Scientist: What is the starting design, and how does it sit? It is an antibody Fv against a PadR family DNA-binding transcriptional regulator from Halobacteria.

Target: MSEVFFNLTGFQRDLLYVIADLQQPSGQSVKDAYEISSNAEISDARLYPNLDTLVDEGLLEKGNLDRRTNFYSITERGVEALGTRRTWEDKLLQTEEDQNSIPVSNRS

Starting design: VH: QVQLQQWGAGLLKPSETLSLTCAVYGGSLSNSPLSWIRQPPGKGLEWIGEIKSSGIINYNPSLKSRVTMSVDTSKNQFSLKVSSVTAADTAVYFCARSVIGEEYSIVWGKGTTVTVSS VL: QSVLTQPPSASGTPGQRVSISCSGSSSNIERNDVWWYQQLPGTAPKLLIFINSYRPSGVPDRFSGSKSGTSASLAISGLRSEDEADYYCAAREVGLSAWVFGTGTKVTVL

Folding the sequences together gives this model.
Amino acid sequence: MSEVFFNLTGFQRDLLYVIADLQQPSGQSVKDAYEISSNAEISDARLYPNLDTLVDEGLLEKGNLDRRTNFYSITERGVEALGTRRTWEDKLLQTEEDQNSIPVSNRS
Amino acid sequence: QVQLQQWGAGLLKPSETLSLTCAVYGGSLSNSPLSWIRQPPGKGLEWIGEIKSSGIINYNPSLKSRVTMSVDTSKNQFSLKVSSVTAADTAVYFCARSVIGEEYSIVWGKGTTVTVSS
Amino acid sequence: QSVLTQPPSASGTPGQRVSISCSGSSSNIERNDVWWYQQLPGTAPKLLIFINSYRPSGVPDRFSGSKSGTSASLAISGLRSEDEADYYCAAREVGLSAWVFGTGTKVTVL
């Protein structure tokens, strides 16, 4: 079965992770968080069409504040897609133990 | 429309496990996360954690080792457990949830007072 | 644990404007949106402002919010006796998937 997440661009996947972390961000907050994490600038012309694609795919919801201002949240389908991808990545990299294995004696 | 009703044990002894439930009434099953927040007497709000619609749970890092959350989706009931309680866990415990519909809102439960005896 | 810092109190006379600051960091307010809550004595908090400056239905337009850099501000214009309450800011801590509340501000109407 084709997995929607495998058909996304790397940028679209990054946006899903950012929005999942931020919960209900405005578009500007998504942009700010992405630019800090990636050490790169992105334009509105790149950002908003990709957000719209994710909404059209059912991976994001778009909420309206007024006619010109929106916020985004990840859908249940979107979270499932991320989870499926993470599990697949962990298997290929053999890192699932590392995500969950903090030694009992480790002081954090 | 959407309403939250809370219940659970109100008086505990040290080392016991706190157990609270929050039920969601009205509206359809939603992607919105449900948060637990507590407020010790005379103090501010402290976020405990949240359950996302996917089943992903995030905890306050300072409480993570003692907190467990779960959901029964057939009943729209969300549970919070805090193990090994002390007097520091005495607080009013709230559940809260974002509602995204015709308008954005956040619905709070009325709170459950939990007292841990000294 | 991260915390957003607010002044412990603020006051004004009826009709005046009161502002409440909320100081955070690059990992929360600077990179994310800010929520504000009003808590009347003995009640659960109520959403007052979300996504920095937007009001849910039923919140009077004399409440306004803004943010700049690592700080946010709530302003109450036309102060009324019913505005006497505790006010909390909140923001998401980027990278931790966790909410952080402000320390709270008690507004007194003189």

Colleague: Every structure and outcome here is computed, and none is measured. Numbering runs sequentially along each chain. VL Arg92, Gly95 and Ser97 hydrogen-bond to target Asp21, VH Glu50 and VL Trp99 to target Gln23, and VL Asp33 to target Ser26 and Ser29. VL Phe50, Ile51 and Tyr54, with VH Ile100 and Tyr104, cover the target strands around Leu65 and Phe71.

Scientist: Rate VH p.Lys52Arg + VH p.Glu103Pro: helps, hurts, or neutral?

Colleague: It helps predicted binding greatly and becomes the running best. In CDR-H2, lysine's bond to the target Ala20 backbone gives way to an arginine grazing target Gln23 and Ile74. VH 103 has no steady contact either way, though proline may stiffen CDR-H3. VH Ile100 gains packing against target Gln24 and Ser73, and VH Ser54 against target Glu76. Neither swap can take sole credit.

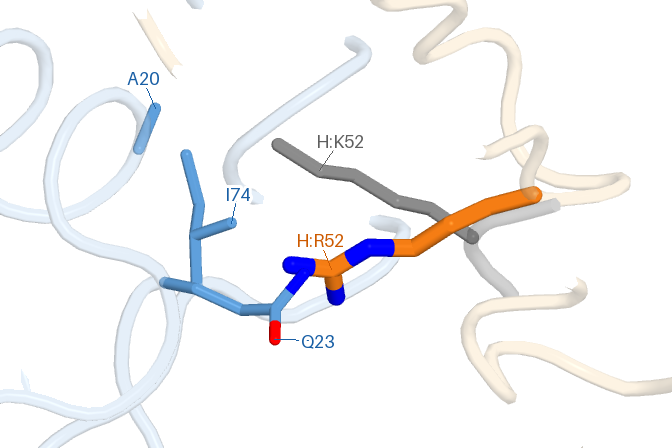
VH p.Lys52Arg, with the old side chain gray, the new one orange, and target Ala20, Gln23 and Ile74 blue. Here and below, any dashes link polar atoms that lie close in one sampled model; only those that persist from model to model count as bonds in the text.

Scientist: Would VL p.Tyr54Met + VL p.Val94Asn count as affinity-maturing?

Colleague: No, predicted affinity erodes sharply. The tyrosine lies against target Leu65 and bonds to target Asp66 and Thr69, while the valine meets target Leu22 and Ala33. The candidate has no reliable pose, so blaming the lost hydroxyl or hydrophobic contact is only inference.

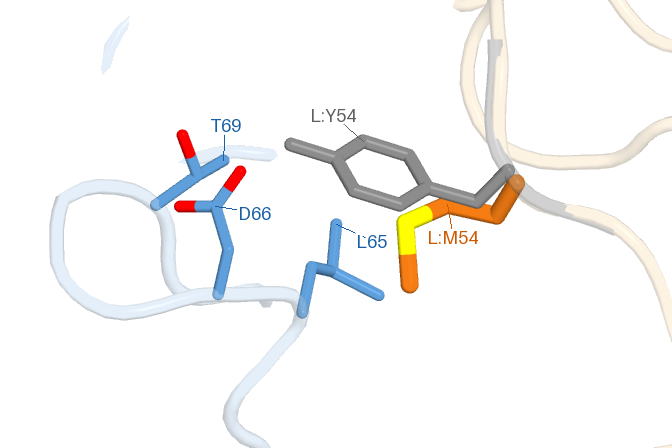
VL p.Tyr54Met laid onto the earlier pose, beside target Leu65, Asp66 and Thr69.

Scientist: Would VH p.Ser53Ala + VH p.Gly55Leu be worth keeping?

Colleague: No, modelled binding declines steeply. These CDR-H2 positions lose their faint contacts with target Glu76 and Pro103. The pose shifts, parting VH Ile56 from target Val79 and breaking VL Asp33's bond to target Ser29. A changed loop shape may be responsible.

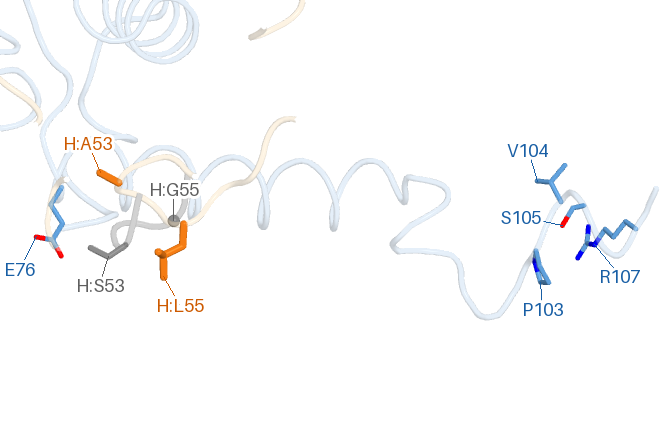
VH p.Ser53Ala + VH p.Gly55Leu, with target Glu76, Pro103 and Val104.

Scientist: Does VH p.Asn58Asp + VL p.Ser97Asn undermine the running best?

Colleague: Yes, severely in the prediction, which finds no dependable pose. VH Asn58 only brushes target Ser101, but VL Ser97 bonds to target Asp21 through both backbone and side chain. Asparagine may fit poorly there, though the added VH charge could also matter.

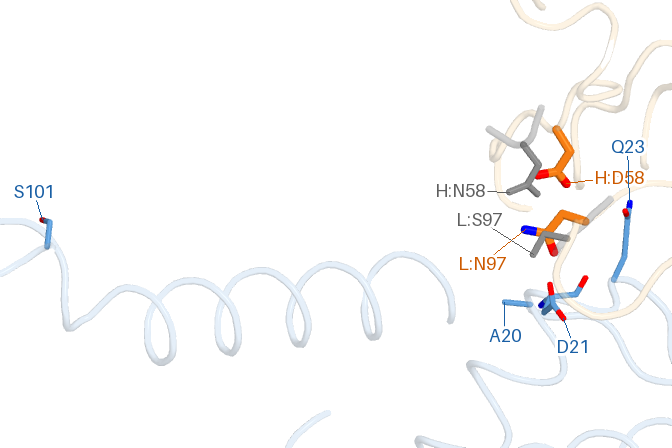
VH p.Asn58Asp + VL p.Ser97Asn, with target Asp21, Gln23 and Ser101.

Scientist: Before I put VL p.Asp33Asn on the order sheet, does it hurt binding?

Colleague: Yes, predicted binding suffers badly, and the placement becomes uncertain. This CDR-L1 aspartate bonds to target Ser26, its backbone, and target Ser29. Asparagine is similar in size, which suggests those donors need a charged carboxylate with both oxygens accepting.

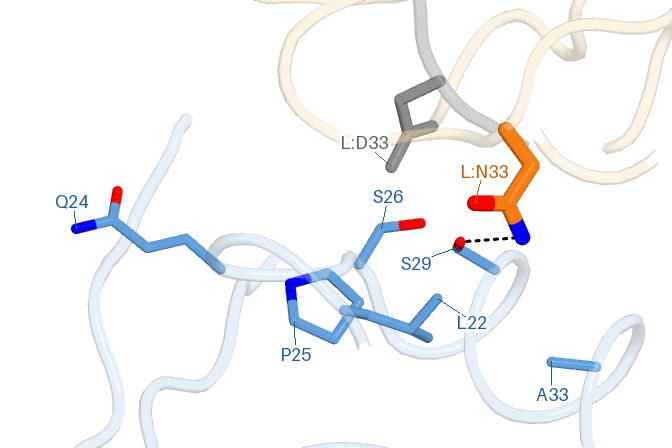
VL p.Asp33Asn, with target Pro25, Ser26 and Ser29.

Scientist: How do you rate VL p.Asn32Arg?

Colleague: It hurts computed binding. Asparagine skims target Leu22 and Ser29, whereas arginine rests on that leucine and forms a salt bridge with target Asp21. However, VL Asp33 loses a bond to target Ser26, and VL Arg31 leaves target Asp32. The long side chain seems to disturb its neighbours.

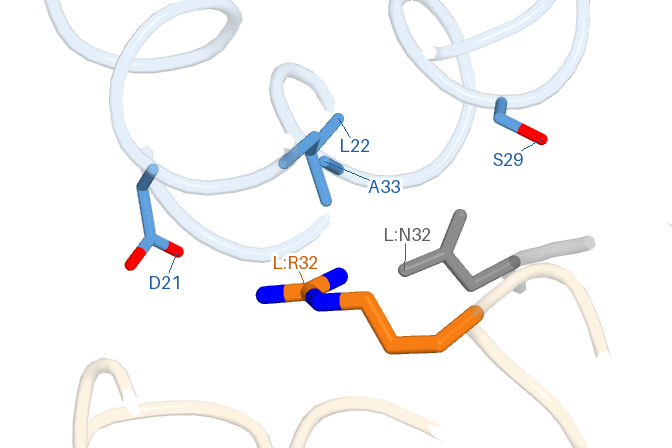
VL p.Asn32Arg, with target Asp21, Leu22 and Ser29.

Scientist: Would VH p.Glu102Ile + VL p.Arg92Asn mature affinity?

Colleague: No, expected affinity falls a long way, with no trustworthy pose. VH Glu102 has no stable contact, but VL Arg92 bonds to the target Asp21 backbone and lies along target Leu22 and Gln23. Asparagine probably lacks that reach, although its effect isn't isolated.

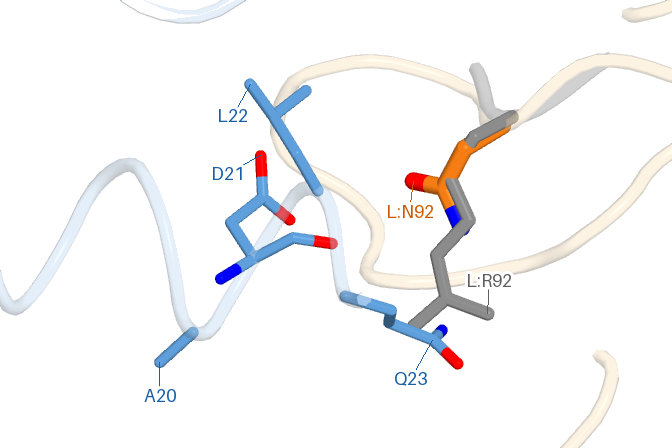
VL p.Arg92Asn, with target Asp21, Leu22 and Gln23.

Scientist: Is VH p.Glu102Met worth adopting?

Colleague: No, predicted binding declines. Methionine gives this CDR-H3 position a new contact with target Phe71, but VL Trp35 loses target Gln24 and VL Val94 loses target Leu22. The added packing apparently doesn't repay the losses elsewhere.

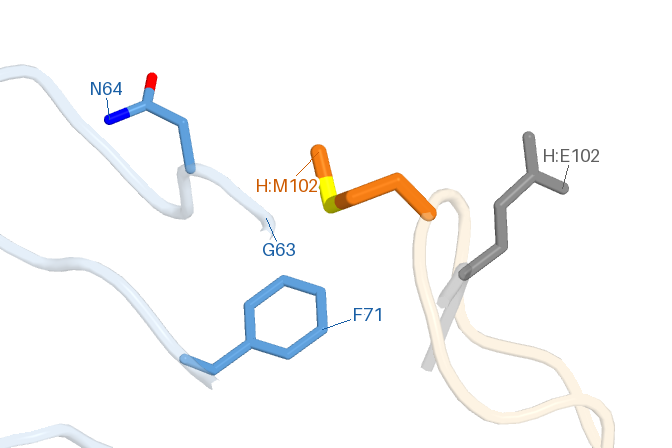
VH p.Glu102Met, with target Gly63, Asn64 and Phe71.

Scientist: Does VH p.Ser54Trp + VH p.Gly101Lys undermine what already works?

Colleague: Yes, modelled binding is much weaker. VH 54 trades target Glu76 for Ala20 and Leu82, and VH 101 grazes target Glu61 instead of Phe71. The pose moves: VH Arg52 gains bonds to the target backbone, but VH Ile56 leaves target Val79 and VL Tyr54 loses its bond to target Thr69. Extra bulk at either site may force the move.

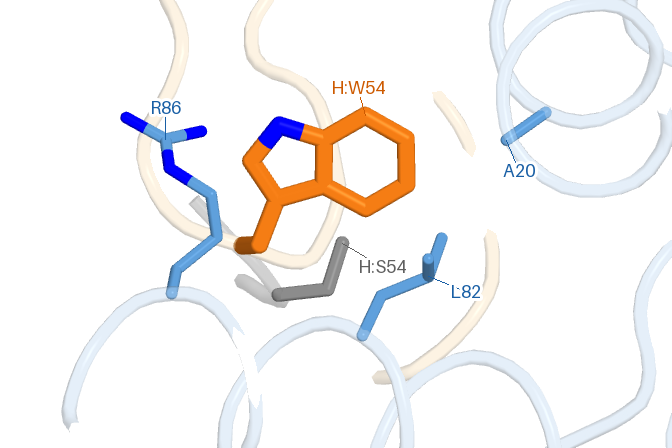
VH p.Ser54Trp, with the old binder laid onto the new pose, beside target Ala20, Leu82 and Arg86.

Scientist: Before I order VH p.Gly55Leu + VL p.Asp33Glu, does it hurt?

Colleague: Yes, predicted binding suffers. Glutamate keeps the bonds to target Ser26 and Ser29, consistent with a carboxylate suiting them. Leucine settles against target Gly83, where glycine only skimmed target Pro103. Meanwhile VH Pro33 and Ile100 lose packing against target Gln23 and Gln24. Either swap could be responsible.

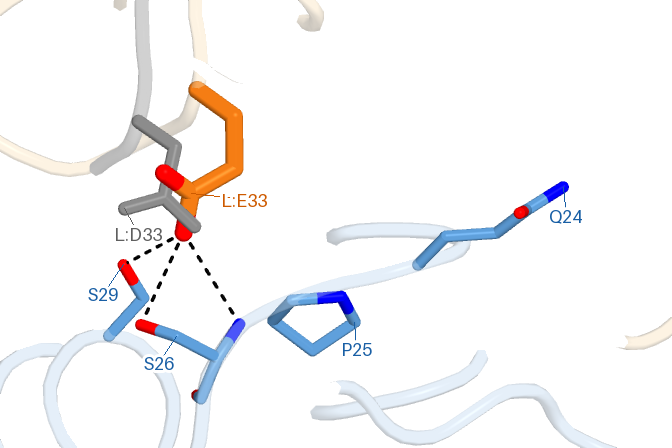
VL p.Asp33Glu, with target Gln24, Ser26 and Ser29.

Scientist: Rate VH p.Ile57Leu + VH p.Tyr104Asn.

Colleague: Neutral in the prediction, so the running best stays. VH 57 loses a glancing contact with target Ser101. VH Tyr104 touches the target in the starting design but has no steady contact in the running best, and neither does asparagine. That may explain the tolerance.

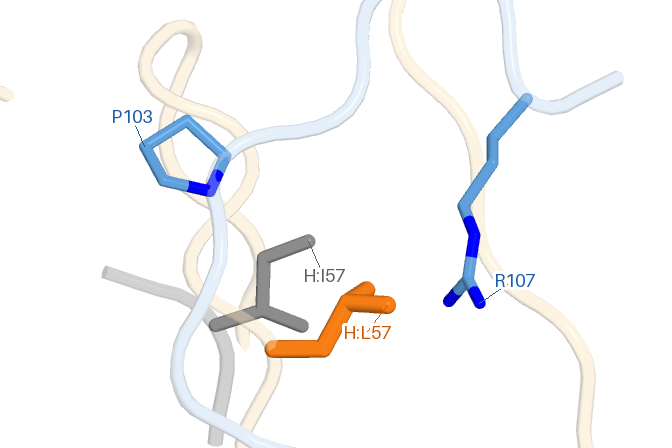
VH p.Ile57Leu, with target Pro103 and Arg107.

Scientist: Is VL p.Tyr54Val an affinity-maturing swap?

Colleague: No, it erodes computed affinity heavily. Valine touches target Leu65 and Thr69 but cannot make tyrosine's hydrogen bonds to target Asp66 and Thr69. The binder shifts, and VH Ile100 loses target Gln24 and Ser73. This CDR-L2 site appears to need the ring's reach and its hydroxyl.

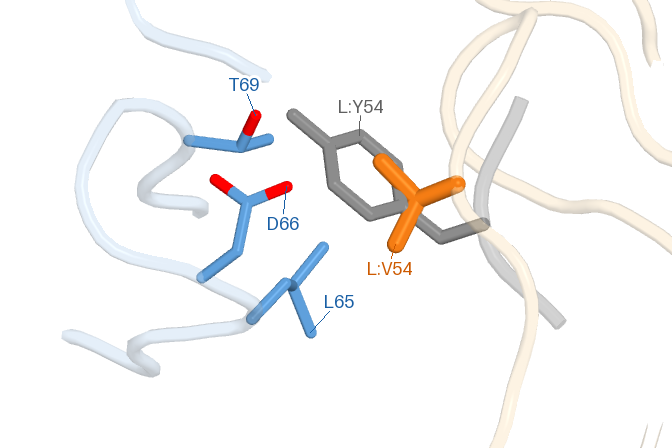
VL p.Tyr54Val, with target Leu65, Asp66 and Thr69.

Scientist: If VH p.Arg52Leu + VL p.Asp33Glu were adopted, would it be worth keeping?

Colleague: No, predicted binding drops sharply. The arginine lightly touches target Gln23 and Ile74, and the aspartate holds target Ser26 and Ser29. Glutamate preserves those bonds in the earlier pairing, casting suspicion on leucine, but without a credible pose the cause stays open.

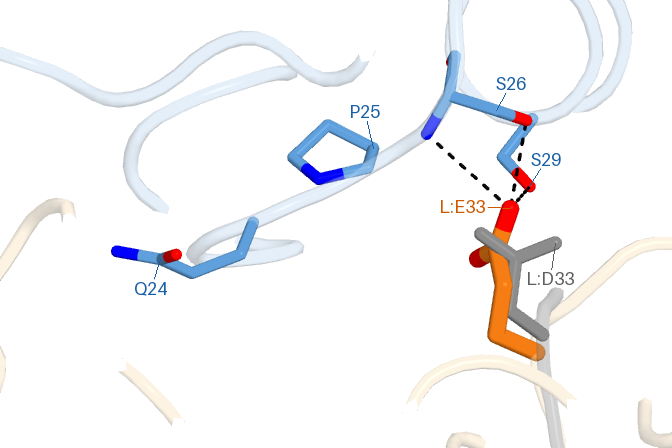
VL p.Asp33Glu, with target Pro25, Ser26 and Ser29.

Scientist: Does VH p.Ile56Arg + VH p.Ile57Val undermine the running best?

Colleague: No, it improves predicted binding and becomes the running best. Arginine keeps isoleucine's packing against target Val79, while VH 57 brushes target Ser108 instead of Ser101. The pose shifts, bringing VH Asn31 onto target Thr75 and the Glu76 backbone, and VH Arg52 against that glutamate, though VH Ile100 loses target Ser73. Positive charge may suit this acidic neighbourhood, but the swaps aren't separated.

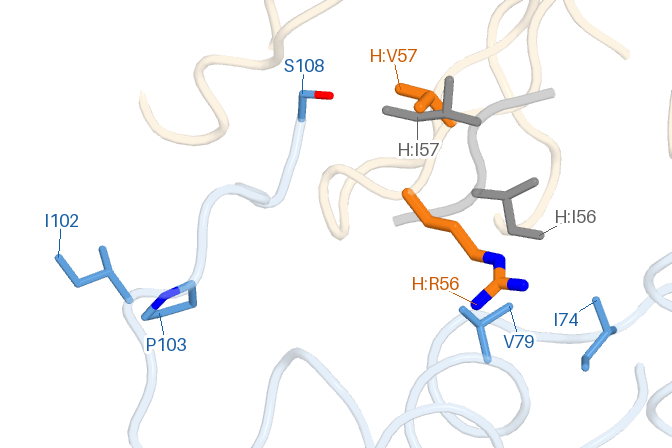
VH p.Ile56Arg + VH p.Ile57Val, with target Ile74, Val79 and Ser108.

Scientist: Before VH p.Ile100Ser + VL p.Ser97Tyr goes on the order sheet, does it hurt?

Colleague: Yes, modelled binding suffers greatly. Serine gives up isoleucine's packing against target Gln24 and Phe71, merely grazing target Glu61. Tyrosine leans on target Ala20 and Asp21 but loses the hydrogen bonds to that aspartate, and VL Leu96 loses its backbone bond there too. Both swaps plausibly contribute.

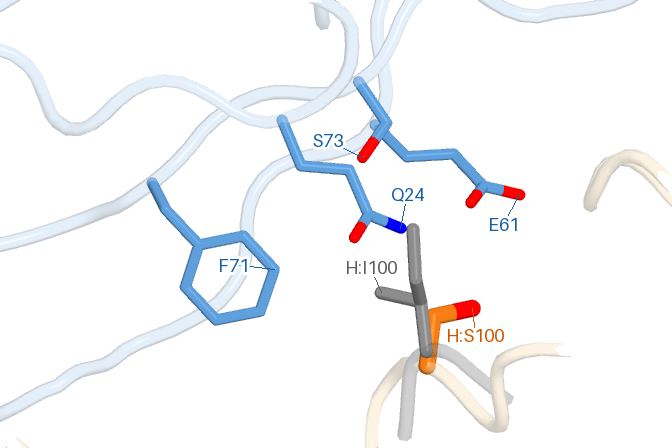
VH p.Ile100Ser, with target Gln24, Glu61 and Phe71.

Scientist: Rate VL p.Asn32Thr: helps, hurts, or neutral?

Colleague: It helps predicted binding and is carried forward. Asparagine by now rests against target Leu22. Threonine keeps that contact and adds a bond from its own backbone to target Ser29, although VL Val94 loses target Leu22 and VH Asn31 its bond to target Glu61. A compact, branched side chain may seat CDR-L1 better than the long arginine does.

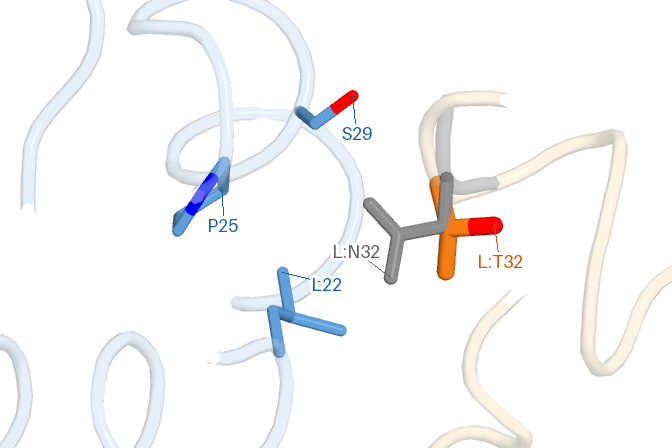
VL p.Asn32Thr, with target Leu22, Pro25 and Ser29.

Scientist: Which design is best overall?

Colleague: The one carrying VH p.Lys52Arg + VH p.Ile56Arg + VH p.Ile57Val + VH p.Glu103Pro + VL p.Asn32Thr. It is predicted to be far better than the start, with a confidently modelled interface.

Final design: VH: QVQLQQWGAGLLKPSETLSLTCAVYGGSLSNSPLSWIRQPPGKGLEWIGEIRSSGRVNYNPSLKSRVTMSVDTSKNQFSLKVSSVTAADTAVYFCARSVIGEPYSIVWGKGTTVTVSS VL: QSVLTQPPSASGTPGQRVSISCSGSSSNIERTDVWWYQQLPGTAPKLLIFINSYRPSGVPDRFSGSKSGTSASLAISGLRSEDEADYYCAAREVGLSAWVFGTGTKVTVL

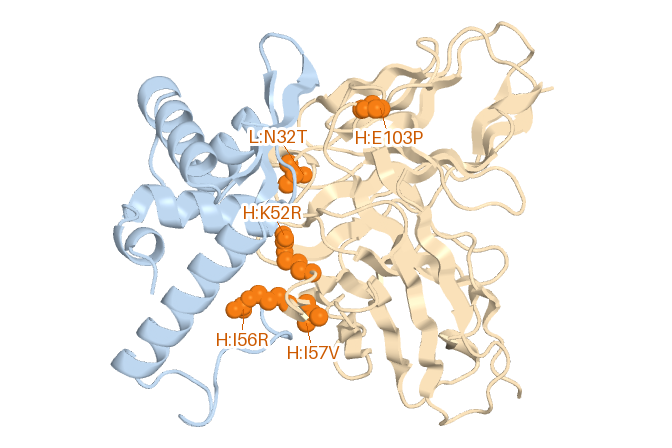
The final complex, with the target pale blue, the binder pale orange, and side chains that differ from the start as orange spheres.

Scientist: So what does this target want from a binder?

Colleague: The predictions favor a hydrogen-bond network along target Asp21 to Ser29: aspartate at VL 33 for the serines, compact threonine at VL 32, and, judging from paired swaps, small polar VL Ser97 and long VL Arg92 at target Asp21. VH Glu50 and VL Trp99 hold target Gln23, though neither is varied.

On the target strands, they favor tyrosine at VL 54 for Leu65 and Asp66, and probably hydrophobic VH Ile100 for Phe71. By the target helix, VH Arg52 forms a salt bridge with Glu76 and joins VH Arg56 against Val79, though each arrives with a partner swap.

They disfavor neutralizing VL 33, shrinking VL 54, and probably adding bulk at VH 54 or 55. Arginine at VL 32 and methionine at VH 102 also fare poorly, gaining local contacts while established ones are lost.